The target is a bacterial DUF4864 domain-containing protein.

Target sequence: MRYYHGLHRYVLNGIFGMITCLLSMAASATDLVRPDPSIAPEEVVAIQLMGLKHNDLVERDYGIRQTWSFAHPQNRKITGPFPRFRMMLKGPGYAALLNHKSHSIQTGSRAASGLTSDGEAWRQFDVLMETNNGEILYFSWVVQKVASGQFKDCWMTVGVSAPRPAGQSG

Starting minibinder sequence: MKNITKEEIRETLEKLLELEEDPEIARKIREFFESMEEAFEKGDKDAFEIASVGAAFIANQSKNPEVKEIQKELLRALAKYFSQNQ

In silico complex, binder last:
Amino acid sequence: MRYYHGLHRYVLNGIFGMITCLLSMAASATDLVRPDPSIAPEEVVAIQLMGLKHNDLVERDYGIRQTWSFAHPQNRKITGPFPRFRMMLKGPGYAALLNHKSHSIQTGSRAASGLTSDGEAWRQFDVLMETNNGEILYFSWVVQKVASGQFKDCWMTVGVSAPRPAGQSG
Amino acid sequence: MKNITKEEIRETLEKLLELEEDPEIARKIREFFESMEEAFEKGDKDAFEIASVGAAFIANQSKNPEVKEIQKELLRALAKYFSQNQ
Repeated sequence: MRYYHGLHRYVLNGIFGMITCLLSMAASATDLVRPDPSIAPEEVVAIQLMGLKHNDLVERDYGIRQTWSFAHPQNRKITGPFPRFRMMLKGPGYAALLNHKSHSIQTGSRAASGLTSDGEAWRQFDVLMETNNGEILYFSWVVQKVASGQFKDCWMTVGVSAPRPAGQSG
Repeated sequence: MKNITKEEIRETLEKLLELEEDPEIARKIREFFESMEEAFEKGDKDAFEIASVGAAFIANQSKNPEVKEIQKELLRALAKYFSQNQ
């Protein structure tokens, strides 16, 4: 616990300060990081994973909403509307993403890239994850650079593979 | 904030406190950043991550667009930091 000027010594000790902060957070909707051309493709994946790791830390389903905000328009056509997307992420296979223990994005020569037939750039990242119950899983995360429209030049998620056990691949 | 260091944490806090006009939001920002700094000095990565997420969420409640931009930069830096080998 850290002091700053006298007021902190009386009322704003950590316990009371934390209670006040939590009540205020419950009163406001949390804003999301939104697609932006300055956000690199690996960073788009990292933002989603951090949100999913803390899915219920401050408010329910924060990570699911953060992930949806980066869903490529074509992906939204398949997975939407948002309530259906939310049910999918809470369902078998993808629920492992929610409130997971840790993750690592595999970059460098393991990352794949290319162009779609329509000329959109894509990047693929393997994600190693320890789930909350200790299971080690791999996901393949694919982002694609939007060619036109509202999200032009933004990297957005077009797909996440079903999880595969990292297991005993020896 | 481009790199996670003690100096960058302090500089970010000072900038946010200069910009934030709502005294209740400014107080919460200070509390979470002080928790971040304490956890960072102790090497307590879990406490640091929780305090950092809280700081970003509080700064996101600001009506000042410059504060919101700093908050987004913080979340992006933290996402990268915690995605690398942890």

All structures and changes in binding described here are computational predictions, not laboratory measurements.

The first variant changes Ala79 to Leu in helix 4 of the binder, and the predicted result is a setback. Neither it nor the starting design can be placed on the target with confidence, so no contact explains the difference. The starting design is retained.

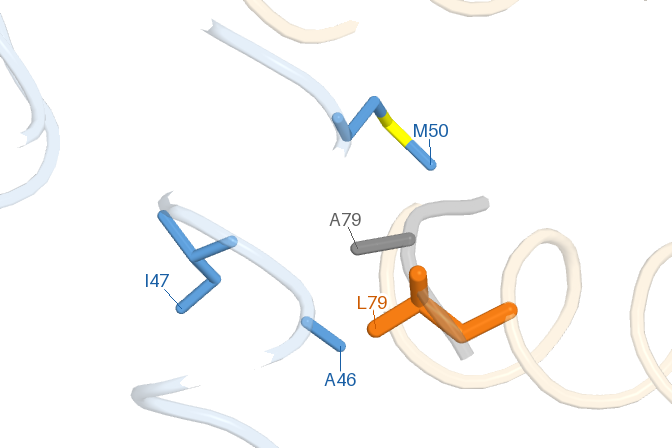
Ala79 to Leu near target Ala46, Ile47 and Met50, with the old side chain in gray, the new one in orange and target residues in blue. Only one of the repeated predictions is pictured each time, with dashes for its possible hydrogen bonds; the text counts only contacts that most of the models share.

The effect of Asn60 to Ala with Leu78 to Val on predicted binding is an improvement. A credible pose now emerges, with Ala60 in binder helix 3 against target Asp31, and Val78 in helix 4 against target Met50. Both side chains are smaller than before and may let the helices approach more closely, although their contributions cannot be separated. Both are carried forward.

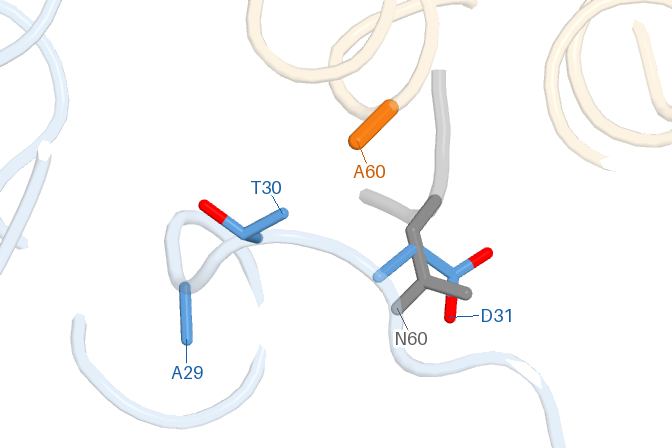
Asn60 to Ala beside target Ala29, Thr30 and Asp31.

Glu31 to Ile with Ser83 to Gln looks like a downgrade in the model, and the pose becomes uncertain. Binder Glu31, in helix 2, has no stable contact to lose. Ser83, in helix 4, rests against target Ala46 and Ile105 and forms a backbone hydrogen bond with the latter, a strand residue. A longer glutamine might obstruct so close an approach. Neither substitution is kept.

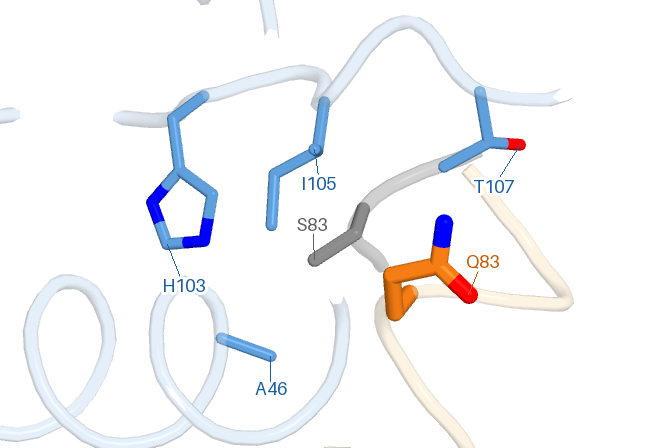
Ser83 to Gln among target Ala46, His103, Ile105 and Thr107.

For Glu49 to Lys with Ile50 to Val, both in helix 3, the prediction is a large setback. Before the change, binder Glu49 forms a salt bridge with target Lys53 and a hydrogen bond with His54, whereas Ile50 only grazes target Leu57. The variant has no reliable pose. Placing a positive charge opposite a lysine is the likelier cause, and the pair is discarded.

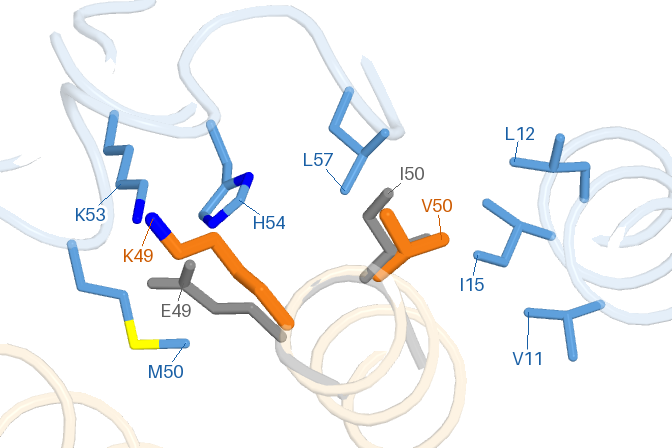
Glu49 to Lys and Ile50 to Val, overlaid on the earlier pose near target Met50, Lys53, His54 and Leu57.

Judged against the best design so far, Glu31 to Arg improves predicted binding. Neither side chain at this binder position contacts the target consistently, so direct contacts do not explain the gain. The pose shifts, however, and binder Glu49 now also lies against target Met50, which suggests an indirect effect. Arg31 is adopted.

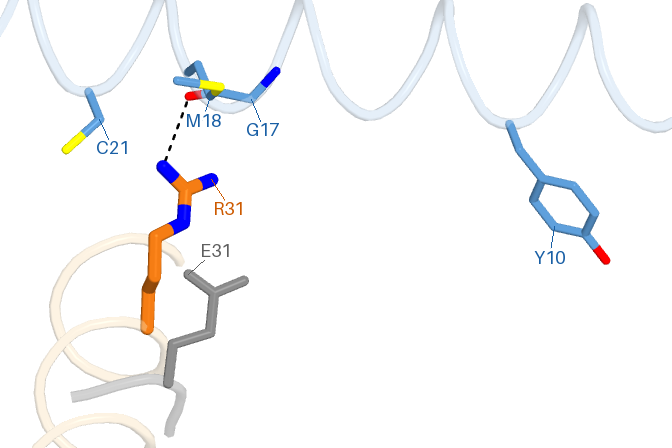
Glu31 to Arg with target Tyr10, Gly17, Met18 and Cys21.

Arg76 to Asn with Val78 to Tyr appears to be a severe downgrade in the model, leaving no dependable pose. In helix 4, Arg76 lies along target Ile39 and Ile47 and pairs with Glu43, while Val78 touches target Met50. Asparagine has neither the reach nor the charge of arginine, and a tyrosine ring may be too bulky beside the methionine. Either could account for the loss, and both are dropped.

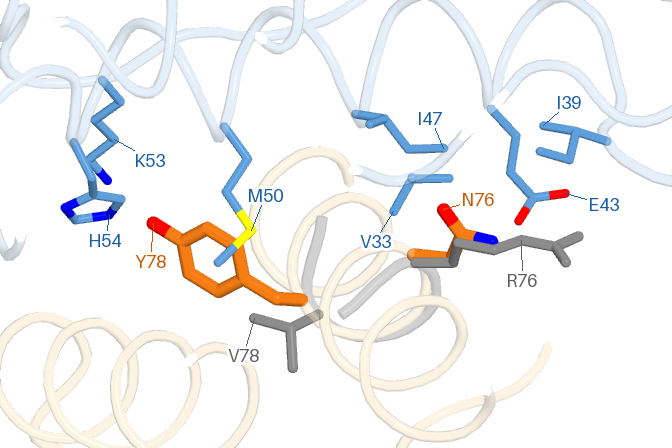
Arg76 to Asn and Val78 to Tyr, overlaid on the earlier pose near target Ile39, Glu43, Ile47 and Met50.

The next variant combines Phe32 to Tyr, Ile50 to Thr and Leu75 to Thr, and the predicted outcome is an improvement. Binder position 32 has no lasting contact before or after, and Thr50 touches target Leu57 as isoleucine did. In helix 4, Thr75 meets target Val33, whereas leucine met Met50. The pose moves, parting binder Glu49 from target Met50 and His54, and binder Phe57 from target Tyr62. The shorter threonines may allow a better seating, but no substitution can be credited alone. All three are carried forward.

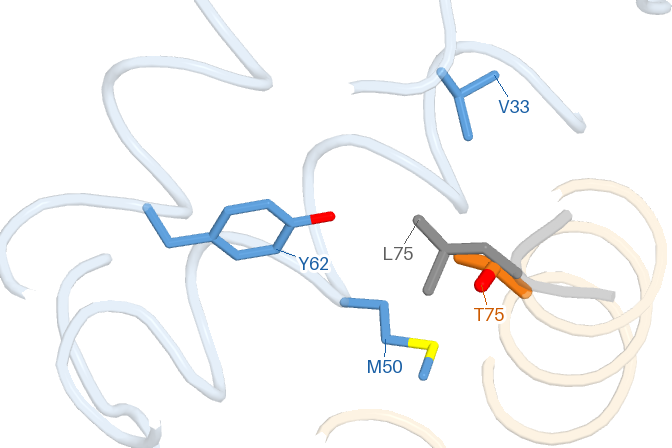
Leu75 to Thr with target Val33, Met50 and Tyr62.

The computed effect of Asp46 to Thr with Glu49 to Leu is a large reduction in binding. Both original carboxylates, a turn apart on binder helix 3, form salt bridges with target Lys53. Without them the binder finds no convincing pose, probably because that lysine is left without an acidic partner. The variant is set aside.

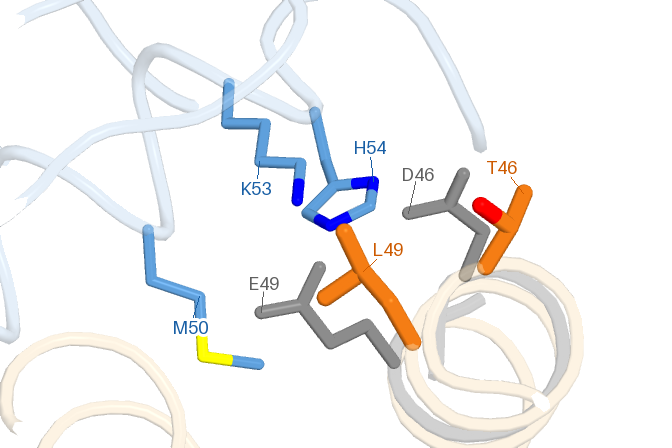
Asp46 to Thr and Glu49 to Leu, overlaid on the earlier pose near target Met50, Lys53 and His54.

In the model, Phe57 to Leu, Lys72 to Asn and Gln84 to Asn together look like a major downgrade. Leu57, in binder helix 3, keeps the contacts of phenylalanine with target Val58 and Glu59, and as the pose shifts both it and binder Val53 reach Tyr62. Binder position 84 stays out of steady contact. The clearest loss is in helix 4, where Lys72 packed against target Asp31 and Val33 and formed a salt bridge with the aspartate; the short, neutral asparagine only brushes this loop. That may outweigh the added packing, and none of the three is kept.

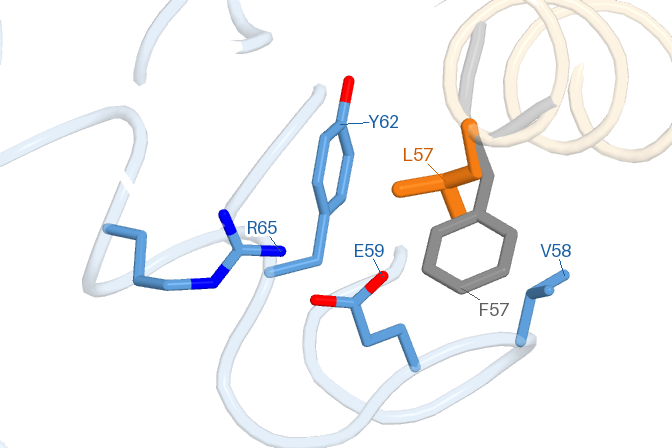
Phe57 to Leu, with the old binder overlaid on the new pose, near target Val58, Glu59, Tyr62 and Arg65.

For Glu41 to Asp in helix 2 with Gln71 to Ala in helix 4, the prediction is a large improvement. Neither position holds a stable contact before or after, so the cause appears indirect and remains unexplained. The binder does settle differently: its Tyr32 reaches target Val58, its Glu49 regains His54, and its Val53 leaves target Leu57 and Val58 for Met50. Binder Asp46 loses its salt bridge to target Lys53, suggesting that Glu49 is the more important acid. Both substitutions are adopted.

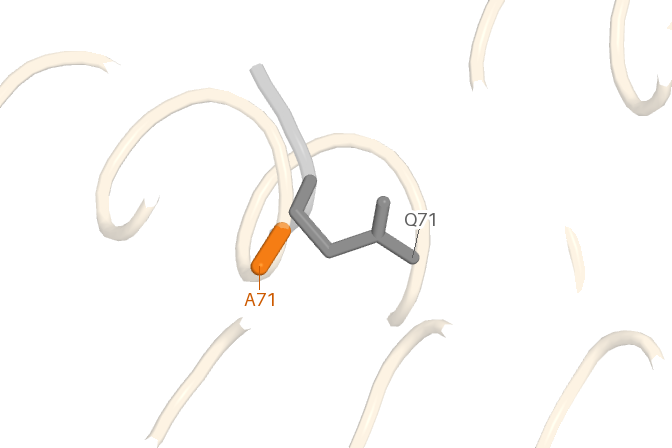
Gln71 to Ala, with no target residue close enough to be drawn.

Relative to this new best design, Val53 to Phe sharply reduces predicted binding. Valine, in binder helix 3, sits against target Met50 and His54, and the ring keeps both contacts while adding Tyr62. The pose shifts, however. Binder Glu49 gains target Met50 and binder Phe57 gains Glu59, but Phe57 and Thr75 both lose Met50, and Arg76 loses a hydrogen bond to target Ser38. The larger side chain seems to displace its neighbours, so Val53 stays.

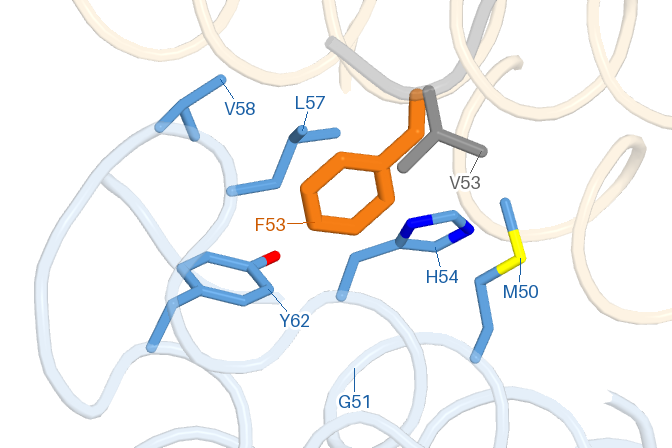
Val53 to Phe among target Met50, His54, Leu57, Val58 and Tyr62.

Glu24 to Gln with Gly54 to Leu registers as a downgrade in the prediction. Binder position 24 has no regular partner in either form. Gly54, in helix 3, lies just within reach of target Leu57 and Val58, and leucine packs against the former. Binder Val53 and Gln86 gain contacts with target Leu57 and Ser104 respectively, but binder Tyr32 and Ile58 both lose Val58. Glycine may leave room for this target loop to nestle against the binder. The pair is not retained.

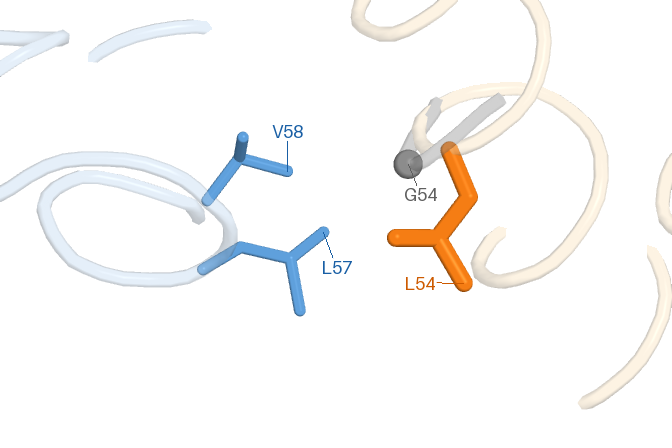
Gly54 to Leu beside target Leu57 and Val58.

The combination of Val53 to Ile, Ala60 to Trp and Lys72 to His is a large predicted setback. Ile53 extends its packing to target Leu57 and Val58, and Trp60 spreads onto target Leu32, Val33 and Tyr62, but the backbone hydrogen bond from binder position 60 to target Asp31 disappears. His72 trades the salt bridge with that aspartate for a hydrogen bond to the Leu32 backbone. Binder Asp46 regains target Lys53, while binder Phe57 loses Met50 and Tyr62, and Tyr32 loses Val58. Added bulk apparently fails to compensate for the lost polar anchors, and all three are discarded.

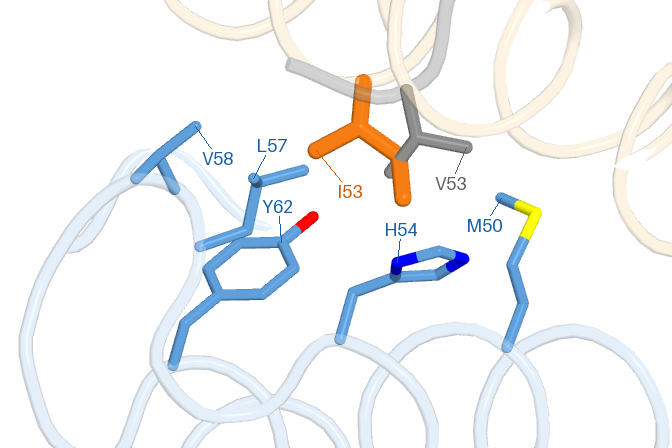
Val53 to Ile among target Met50, His54, Leu57, Val58 and Tyr62.

The effect of Glu24 to Gly on predicted binding is neutral. This helix 2 position has no persistent target contact with either residue. Its tolerance makes Gly54 to Leu the more probable cause of the earlier paired setback. The best design so far keeps Glu24.

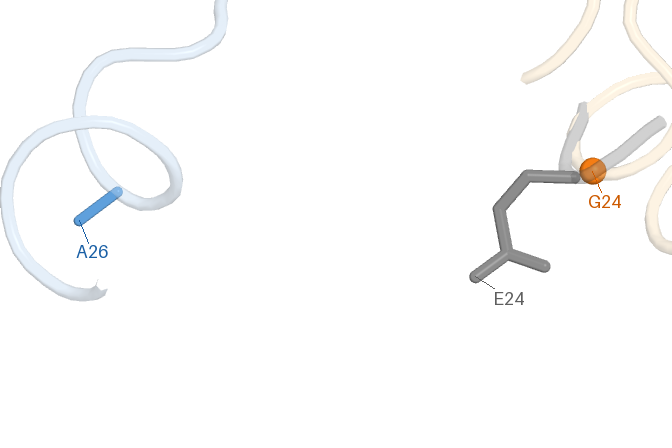
Glu24 to Gly near target Ala26.

Val53 to Pro with Phe57 to Val looks like a downgrade when modelled. Both helix 3 positions lose target Met50: Pro53 touches His54 and Leu57, and Val57 keeps only Val58 and Tyr62. Binder Glu49 also loses its salt bridge to target Lys53, and Tyr32 its contact with Val58. A new hydrogen bond from binder Gln61 to target Glu59, and packing of binder Phe82 against Lys53 and His54, seem insufficient in exchange. Proline may also distort the helix. Neither substitution is kept.

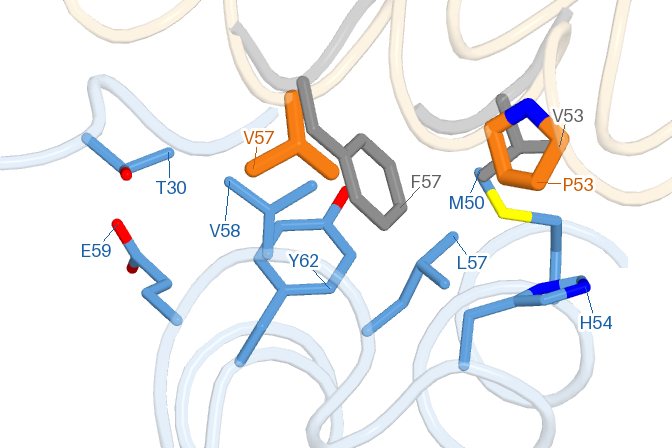
Val53 to Pro and Phe57 to Val near target Met50, His54, Leu57, Val58 and Tyr62.

For Phe57 to Tyr, Gln61 to Arg and Gln86 to Glu, the predicted change is neutral. Tyr57 keeps target Val58 and Tyr62 and hydrogen bonds to the backbone of Met50 and Gly51. Arg61, also in helix 3, gives up target Ser28 and Thr30 for salt bridges with Asp31 and Glu59, but comes close to the like-charged Arg65. The binder's terminal residue remains free of steady contacts. Meanwhile, binder Ala60 and Lys72 lose their polar bonds to target Asp31. Gains and losses appear to cancel, and the best design so far stands.

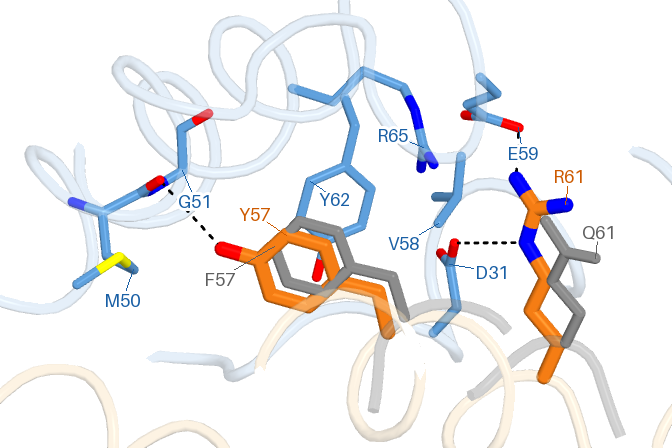
Phe57 to Tyr and Gln61 to Arg near target Asp31, Met50, Gly51, Glu59, Tyr62 and Arg65.

Measured against that design's prediction, Glu49 to Tyr with Arg76 to Tyr greatly reduces expected binding, and no trustworthy pose remains. Binder Glu49 had bonded to target Lys53 and His54, and binder Arg76 to target Ser38 and Glu43. Tyrosine can form hydrogen bonds but cannot replace either salt bridge, which plausibly explains the loss. Both substitutions are rejected.

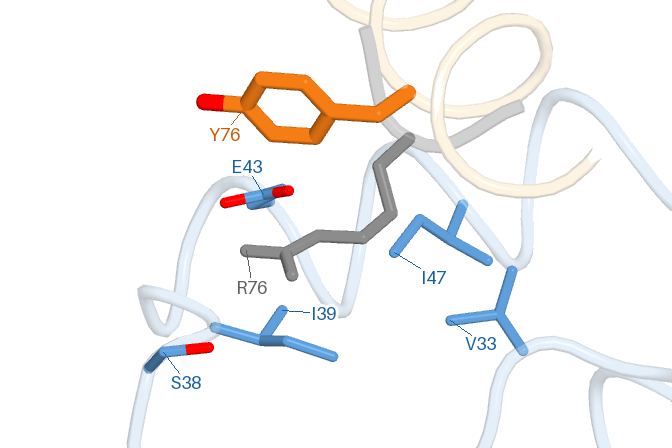
Arg76 to Tyr, overlaid on the earlier pose near target Val33, Ser38, Ile39, Glu43 and Ile47.

The best design overall carries Glu31 to Arg, Phe32 to Tyr, Glu41 to Asp, Ile50 to Thr, Asn60 to Ala, Gln71 to Ala, Leu75 to Thr and Leu78 to Val. It has a confidently modelled interface and is predicted to bind far better than the starting design.

Final sequence: MKNITKEEIRETLEKLLELEEDPEIARKIRRYFESMEEAFDKGDKDAFETASVGAAFIAAQSKNPEVKEIAKELTRAVAKYFSQNQ

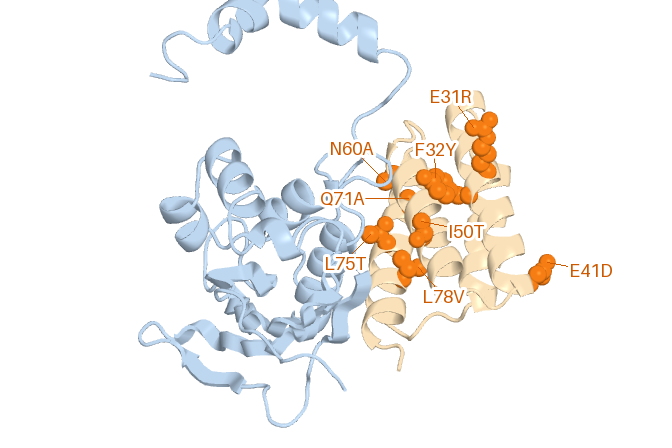
The final complex, with the target in pale blue, the binder in pale orange and side chains that differ from the start as orange spheres.

The predictions favor a binder whose helices 3 and 4 surround target Met50 with compact side chains, namely Val53, Thr75, Val78 and Ala79, together with an aromatic ring at position 57. Binder Tyr32, Thr50 and Ile58 cover the target loop at Leu57 and Val58, where Gly54 appears to leave useful space. Small residues also seem to suit binder positions 60 and 83, which approach target Asp31 and the strand bearing His103 and Ile105.

Around this core, the models favor complementary charges: an acid at binder position 49 for target Lys53 and His54, arginine at 76 for target Glu43 and Ser38, and a positive partner for target Asp31, supplied by Lys72. Every variant replacing Glu49 or Arg76 loses its pose, although each also carries another substitution. The predictions argue against removing these charges and against adding bulk in the close-packed centre, most clearly at binder position 53, where extra contacts come at the expense of the surrounding fit.